A proline sits between nearby tyrosines on a loop of the target, an Activator of Hsp90 ATPase homologue 1/2-like C-terminal domain-containing protein. Beside that loop lie helices bearing a pair of glycines and several charged side chains. The binder is an 85-residue helical minibinder. Every structure and outcome here is computed, and none is measured.

Target sequence: MNASTDRIEKQILLKAPRSRVWQALADAESFGEWFGVRLEGQRFVPGQITQGYITYPGYEHLLMQVEVQRVEPERLLSFHWHPYAVDAEVDYSQEAPTLVEFTLEEVDGGTLLRVVESGFDRVPASRRDEAFRMNSGGWDEQMKNIERYVG

Starting binder: MKKEEMKEAYEEILEAQLEFAKNLSEENKKKFIDVLKKYSKNYPDDIQERLKEIIEEFEKANDPEDWKLYLFYFSMFLNQLRLAQ

Predicted complex (target, then binder):
Amino acid sequence: MNASTDRIEKQILLKAPRSRVWQALADAESFGEWFGVRLEGQRFVPGQITQGYITYPGYEHLLMQVEVQRVEPERLLSFHWHPYAVDAEVDYSQEAPTLVEFTLEEVDGGTLLRVVESGFDRVPASRRDEAFRMNSGGWDEQMKNIERYVG
Amino acid sequence: MKKEEMKEAYEEILEAQLEFAKNLSEENKKKFIDVLKKYSKNYPDDIQERLKEIIEEFEKANDPEDWKLYLFYFSMFLNQLRLAQ
């Protein structure tokens, strides 16, 4: 097992100022608009759980829960969650979470957004490969969603 | 007028996607692809290109388990269609 199989790493150049991208990430309601989760009235607070129901058609019964880790204005948002937790009958809280980290860097032409999800080596072996594959594809779609949201 | 056209396209695409997801058949796959092709021009060029790629993926897939996977990602892509409005 090596680092390339433990983590997903995606990036996108957003043609928007860093402050606008940060609002899209760090304001929970805004995050929910592009990500597809109902987070109205909530805040991302380090050490606390933020949660809401998915808004994707067909998946509205799934509750997304994140345990917020770091919130560093215009630079970093991170949280723990359980990847590809799409079976409402499974209690994923017994599994080791993965860490999702969003970082922003101001560059020529806009803002470079990176997302890294790490810790897949500690996901149970029976679902690890599927969780990695599904979340990798999911992050590809979400990068395009936030791009359209801020653009 | 473009916003109204995209909203109408979104509703048709959503209906076809949900029908296909509910009953994974060659008939519903073909209907879904036809709806995507019919309404893709209602959207900006970048979305049209993405839809072309999605259509090609579904056209190449013959296993309903692959269709389920592609529909999962498509449900996330629907948010891009909504955000384009």

Each trial alters the binder and is compared with the baseline, the best design so far.

## Position 17

How does Gln17→Phe rate for affinity, given that this helix 1 glutamine only grazes the target's Pro57? It is predicted to enhance affinity and joins the baseline. The phenylalanine packs on Pro57, probably because a flat aromatic face suits a proline ring better than a polar amide does.

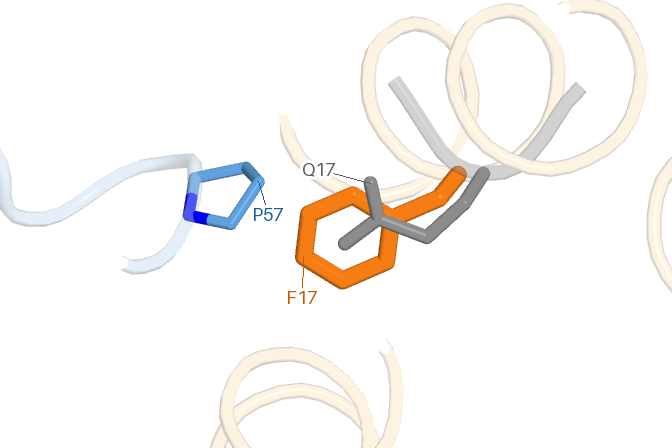
Gln17→Phe beside Pro57, with the old side chain gray, the new one orange and target residues blue. Dashes in these pictures mark polar contacts in a single prediction; some don't hold up in repeat predictions, and the text doesn't count them.

## Position 79

Does Asn79→Asp cost any binding, where the helix 4 asparagine hydrogen-bonds to the backbone of the target's Glu33 and Trp34? Yes, predicted binding falls, and asparagine stays. Aspartate bonds to the target's Thr55 instead, and the binder's Leu83 loses its packing. A likely cause is that a carboxylate cannot donate hydrogen bonds to backbone carbonyls.

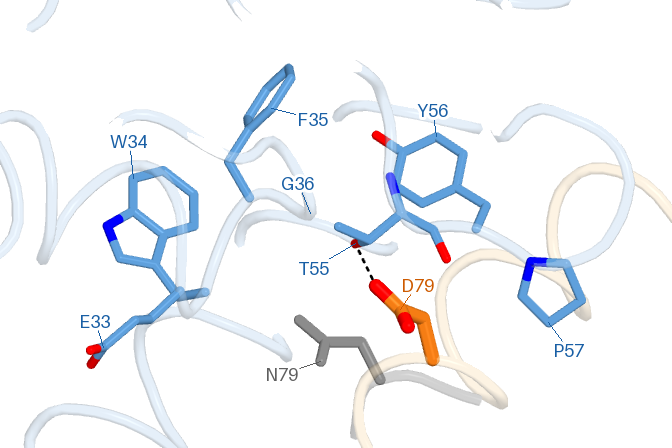
Asn79→Asp with target residues including Glu33, Trp34 and Thr55.

## Positions 76 and 77

How does Met76→Trp + Phe77→Asn affect the favourability of binding? Met76 nestles among the target's Tyr56, Gly138, Glu141 and Gln142, while Phe77 brushes Glu141. Predicted favourability drops sharply, and the pair is discarded. The model cannot place this binder with confidence. Tryptophan may be too bulky for the methionine's niche, but the two swaps cannot be judged separately.

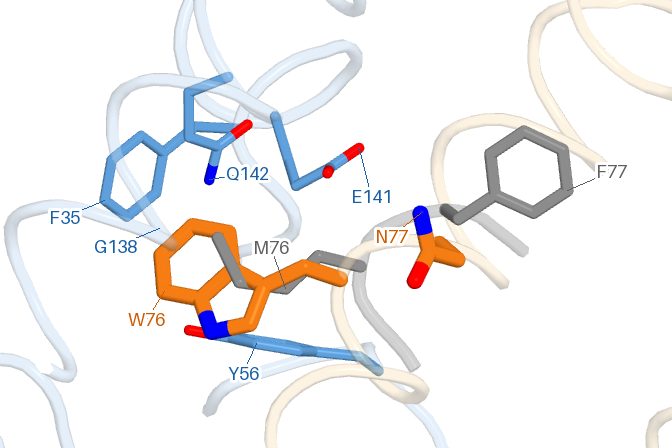
Met76→Trp + Phe77→Asn with the target's Tyr56, Gly138, Glu141 and Gln142.

## Position 18

Would Leu18→Met improve the binder, with the leucine lying just within reach of the target's Pro57 and Gly58? Probably not; the prediction is about unchanged, so leucine remains. Methionine does pack on Pro57, but exchanging similar hydrophobic side chains here seems to add little.

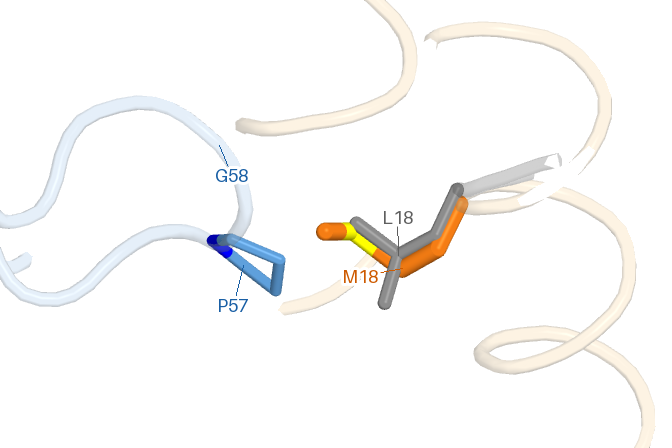
Leu18→Met near the target's Pro57 and Gly58.

## Positions 46 and 72

Is binding tighter, looser or the same with Asp46→Gln + Phe72→His? Asp46 forms a salt bridge with the target's Arg148, and Phe72 rests against its Tyr59, Tyr84 and Met134. Binding is predicted to be much looser, and neither swap is kept. Glutamine gives up the salt bridge, while histidine retains the ring's partners and adds a hydrogen bond to Tyr59. The lost charge pair, a polar ring in a greasy pocket, or both could be responsible.

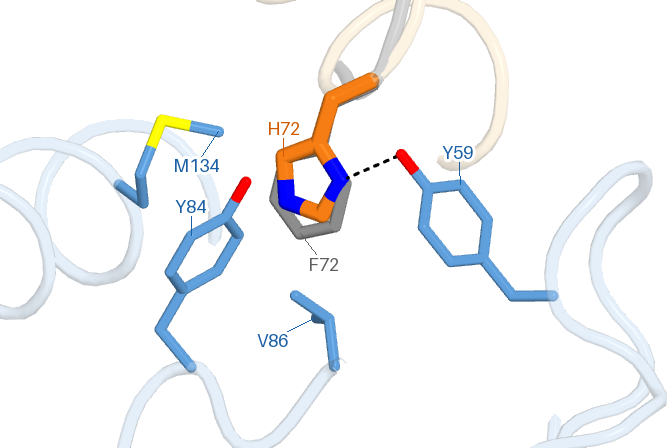
Phe72→His among the target's Tyr59, Tyr84, Val86 and Met134.

## Position 75

What does Ser75→Tyr do to affinity, where the serine lies against the target's Tyr59? It greatly reduces predicted affinity and is dropped. The new ring reaches the target's Tyr56 as well as Tyr59, but the binder's Phe17 comes off Pro57. Extra bulk may be wedging the binder away from the loop.

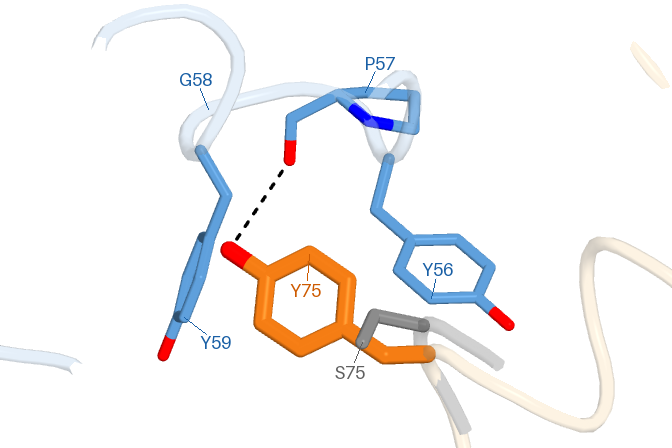
Ser75→Tyr beside the target loop from Tyr56 to Tyr59.

## Positions 73 and 75

Is there a binding cost to Tyr73→Gly + Ser75→Ala? Tyr73 covers the target's Gly137 and Gly138 and hydrogen-bonds to its Arg133 backbone; Ser75 touches its Tyr59. No, predicted binding improves, and both swaps enter the baseline. Alanine still meets Tyr59, glycine barely reaches the target's Glu141, and the binder's Glu65 gains a backbone hydrogen bond with Arg133. Removing the ring may let the helices settle together, or alanine may suit Tyr59 better; neither swap is tested alone.

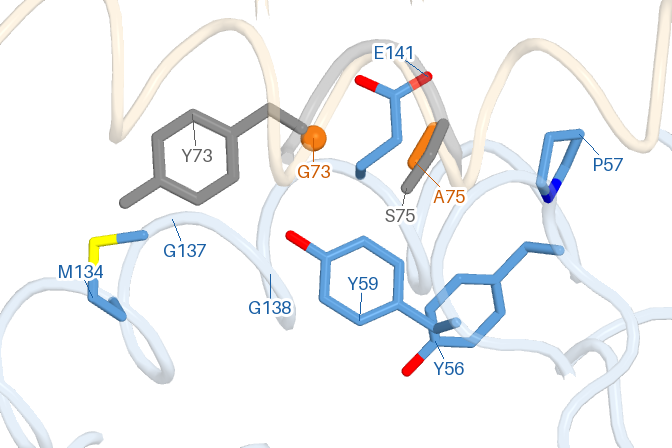
Tyr73→Gly + Ser75→Ala with target residues including Tyr59, Gly137 and Gly138.

## Positions 77 and 79

Does binding become more or less favourable with Phe77→Ile + Asn79→Arg? Phe77 now leans on the target's Glu141, and Asn79 bonds to its Glu33 backbone. Binding is predicted to be far less favourable, so the baseline stands. Isoleucine and arginine each preserve the old contact, leaving the loss unexplained.

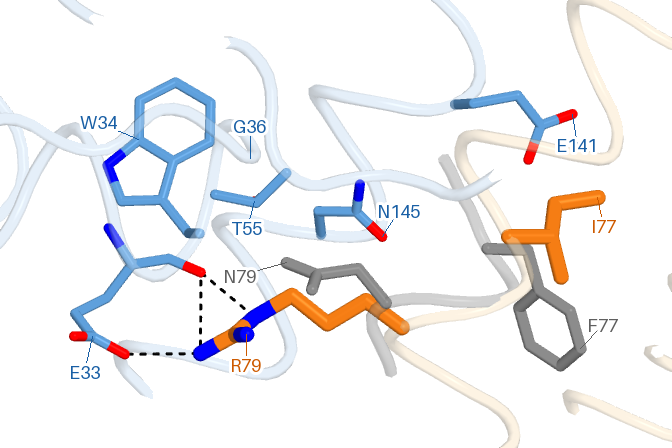
Phe77→Ile + Asn79→Arg with target residues including Glu33, Trp34 and Glu141.

## Position 68

Would Lys68→Glu, which replaces the salt-bridge partner of the target's Glu130, make a better binder? Probably not; the prediction is worse, and lysine is retained. The glutamate finds no stable partner. Reversing the charge presumably turns attraction to Glu130 into repulsion.

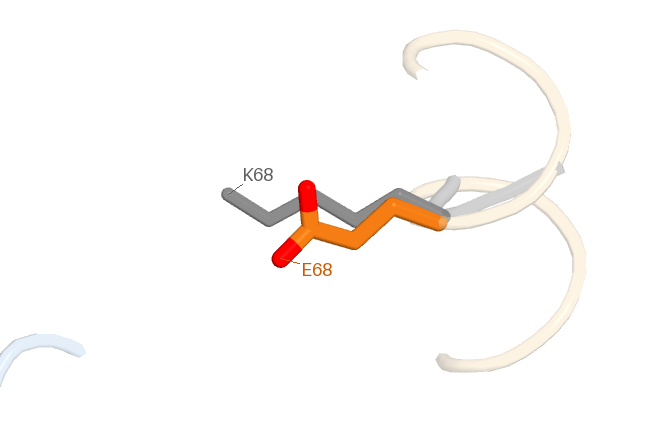
Lys68→Glu, with the old binder laid onto the new pose and no target residue close enough to draw.

## Position 83

What is the verdict on Leu83→His, now that this leucine only skims the target's Glu33? Predicted binding is tighter, and histidine goes into the baseline. It touches Glu33 just as lightly, so the contacts do not account for the gain.

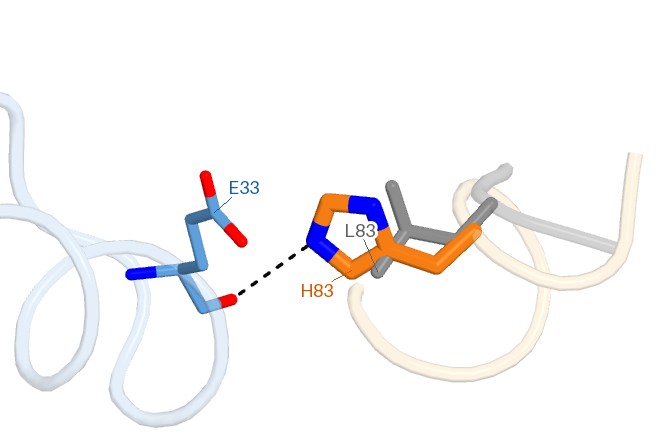
Leu83→His near the target's Glu33.

## Position 73

Does Gly73→Asn raise, lower or preserve affinity, given the glycine's faint contact with the target's Glu141? It lowers predicted affinity a great deal, and glycine stays. Asparagine presses on the target's Gly137 and bonds to the Gly138 backbone, while the binder's Phe72 loses Gly138 and its Glu65 loses the bond with Arg133. The side chain may disturb the close fit around the glycines, though size alone is an incomplete explanation, since earlier baselines accommodate tyrosine.

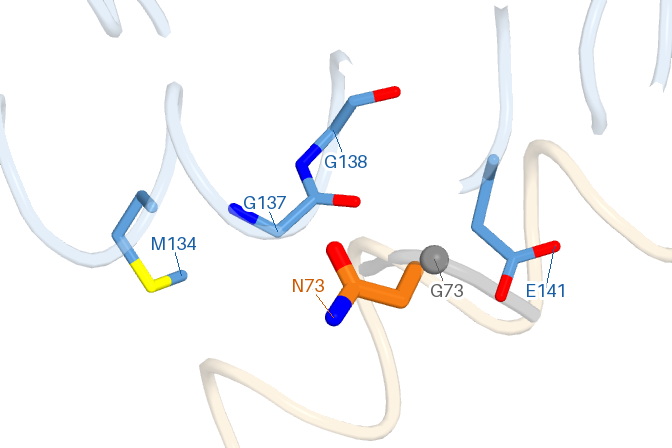
Gly73→Asn facing the target's Met134, Gly137, Gly138 and Glu141.

## Position 65

Is anything lost with Glu65→Asp? The glutamate sits near the like charge of the target's Glu130 and shares a backbone hydrogen bond with its Arg133. Predicted binding holds about level, and the baseline is unchanged. Aspartate keeps the bond and is no longer close to Glu130, which suggests that the repulsion matters little.

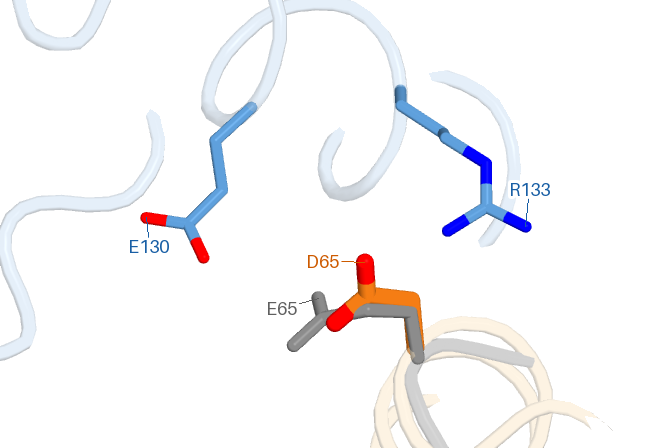
Glu65→Asp near the target's Glu130 and Arg133.

## Position 75 again

How does the favourability of binding respond to Ala75→Trp, where alanine tucks against the target's Tyr59? It falls steeply in the prediction, and alanine is kept. Tryptophan spreads over the target's Ile54, Tyr56 and Tyr59 and bonds to its Pro57 backbone, but the binder's Phe17, Phe72 and Phe77 all lose contacts. As with tyrosine, a large ring here seems to displace its neighbours.

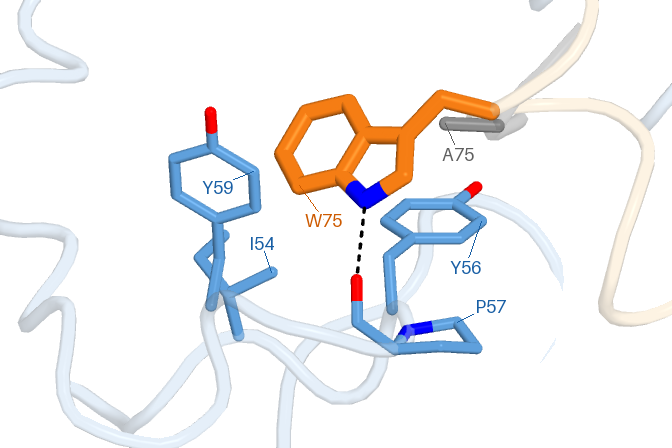
Ala75→Trp with the target's Ile54, Tyr56, Pro57 and Tyr59.

## Positions 65 and 69

Would the binder benefit from Glu65→Leu + Leu69→Phe? Glu65 has its backbone bond with the target's Arg133, and Leu69 lies on Arg133 and Met134. Probably not; predicted binding is much the same, and the pair is set aside. Leu65 only grazes Arg133, and Phe69 extends to the target's Gly137 while the binder's Phe72 slips off Gly138. Gains and losses may cancel.

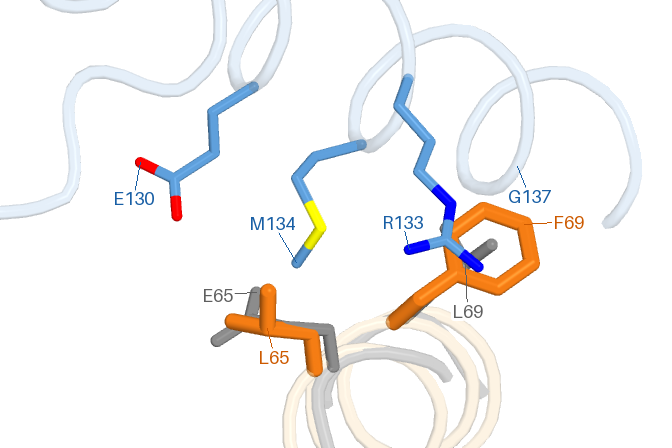
Glu65→Leu + Leu69→Phe with the target's Glu130, Arg133, Met134 and Gly137.

## Position 84

Does Ala84→His tighten or loosen binding, when this alanine has no lasting contact with the target? Predicted binding stays about the same, and alanine remains. Histidine brushes the target's Arg148, apparently too lightly to matter.

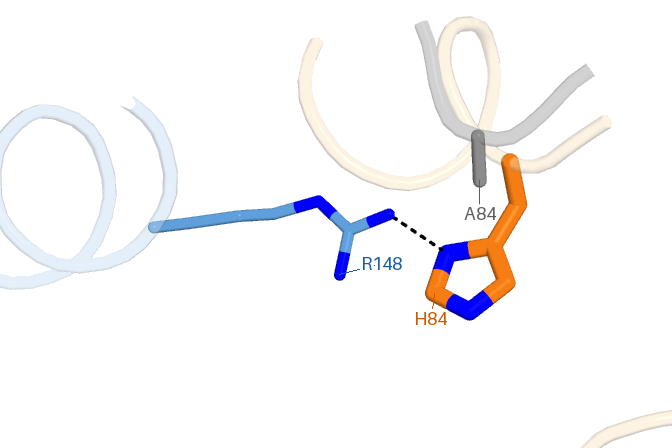
Ala84→His near the target's Arg148.

## Positions 72 and 79

How should Phe72→Val + Asn79→Ser be classed? Phe72 packs against the target's Tyr59, Tyr84, Met134 and Gly138, and Asn79 bonds to its Glu33 backbone. The pair is predicted to reduce affinity heavily and is not adopted. Valine holds only Met134, and serine loses the hydrogen bond. Both look too short for their roles, though their shares of the loss are unknown.

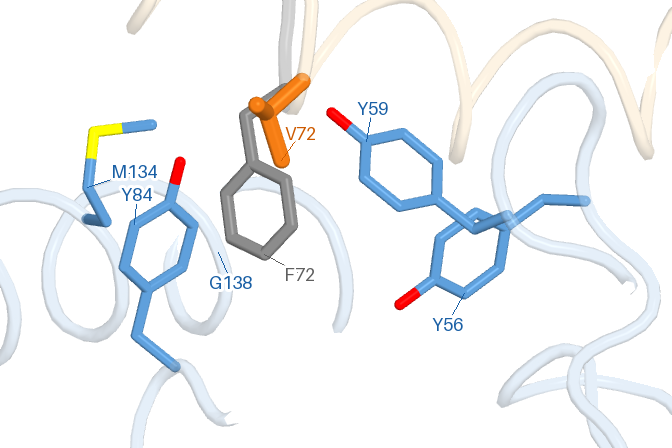
Phe72→Val with the target's Tyr56, Tyr59, Tyr84, Met134 and Gly138.

## Positions 32 and 80

Does Phe32→Leu + Gln80→Ala sacrifice any binding? Phe32, in helix 2, makes no steady contact with the target; Gln80 hydrogen-bonds to the target's Asn145 and packs on Asn145 and Arg148. No, predicted binding strengthens, and both swaps are kept. Leu32 also stays clear of the target, and Ala80 retains only Arg148. A smaller residue at 80 may ease the fit, or leucine may alter the binder's own packing, but the contacts cannot settle which.

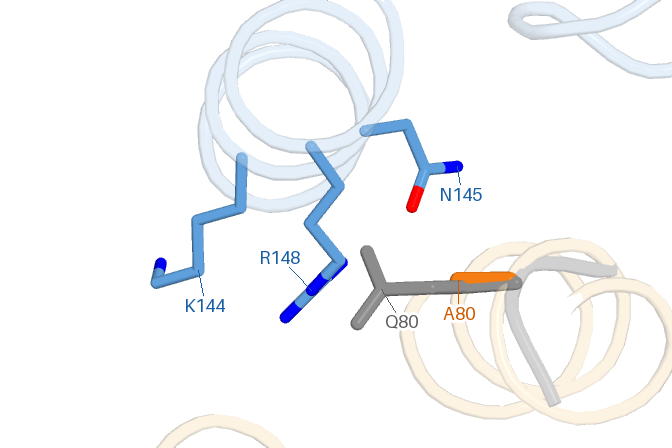
Gln80→Ala beside the target's Lys144, Asn145 and Arg148.

## What does this target want from a binder?

The best design carries Gln17→Phe + Phe32→Leu + Tyr73→Gly + Ser75→Ala + Gln80→Ala + Leu83→His. It is predicted to bind far better than the starting binder, with a confidently modelled interface.

Final binder: MKKEEMKEAYEEILEAFLEFAKNLSEENKKKLIDVLKKYSKNYPDDIQERLKEIIEEFEKANDPEDWKLYLFGFAMFLNALRHAQ

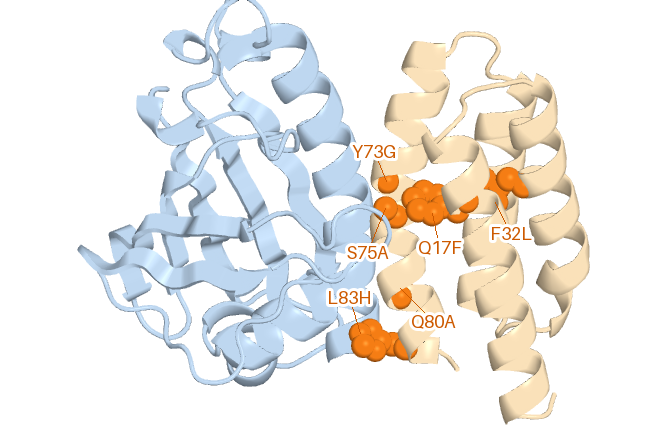
The final complex, with the target pale blue, the binder pale orange and side chains that differ from the start as orange spheres.

The predictions favor a hydrophobic cover for the target's Pro57, supplied by the binder's Leu14, Leu78 and aromatic Phe17. Helix 4 carries most of the interface. Its Phe72 fills the space between the target's Tyr59, Tyr84 and Met134, its Met76 fits between Tyr56 and Gly138, and its Phe77 lies on Glu141 and Arg148. These three are replaced only in paired swaps, so their individual importance is inferred.

Around them, the predictions favor small residues: glycine at 73, alanine at 75 and, less certainly, alanine at 80. They also favor a neutral amide at 79 for the backbone of the target's Glu33 and Trp34, and a positive charge at 68 facing its Glu130. Histidine is preferred to leucine at 83 for unclear reasons, while positions 18, 65, 69 and 84 tolerate the swaps tried.

The modelling argues against large rings at 75, asparagine at 73 and acids at 68 or 79. A new contact appears to be worth little here if it pushes the binder's existing side chains off the target.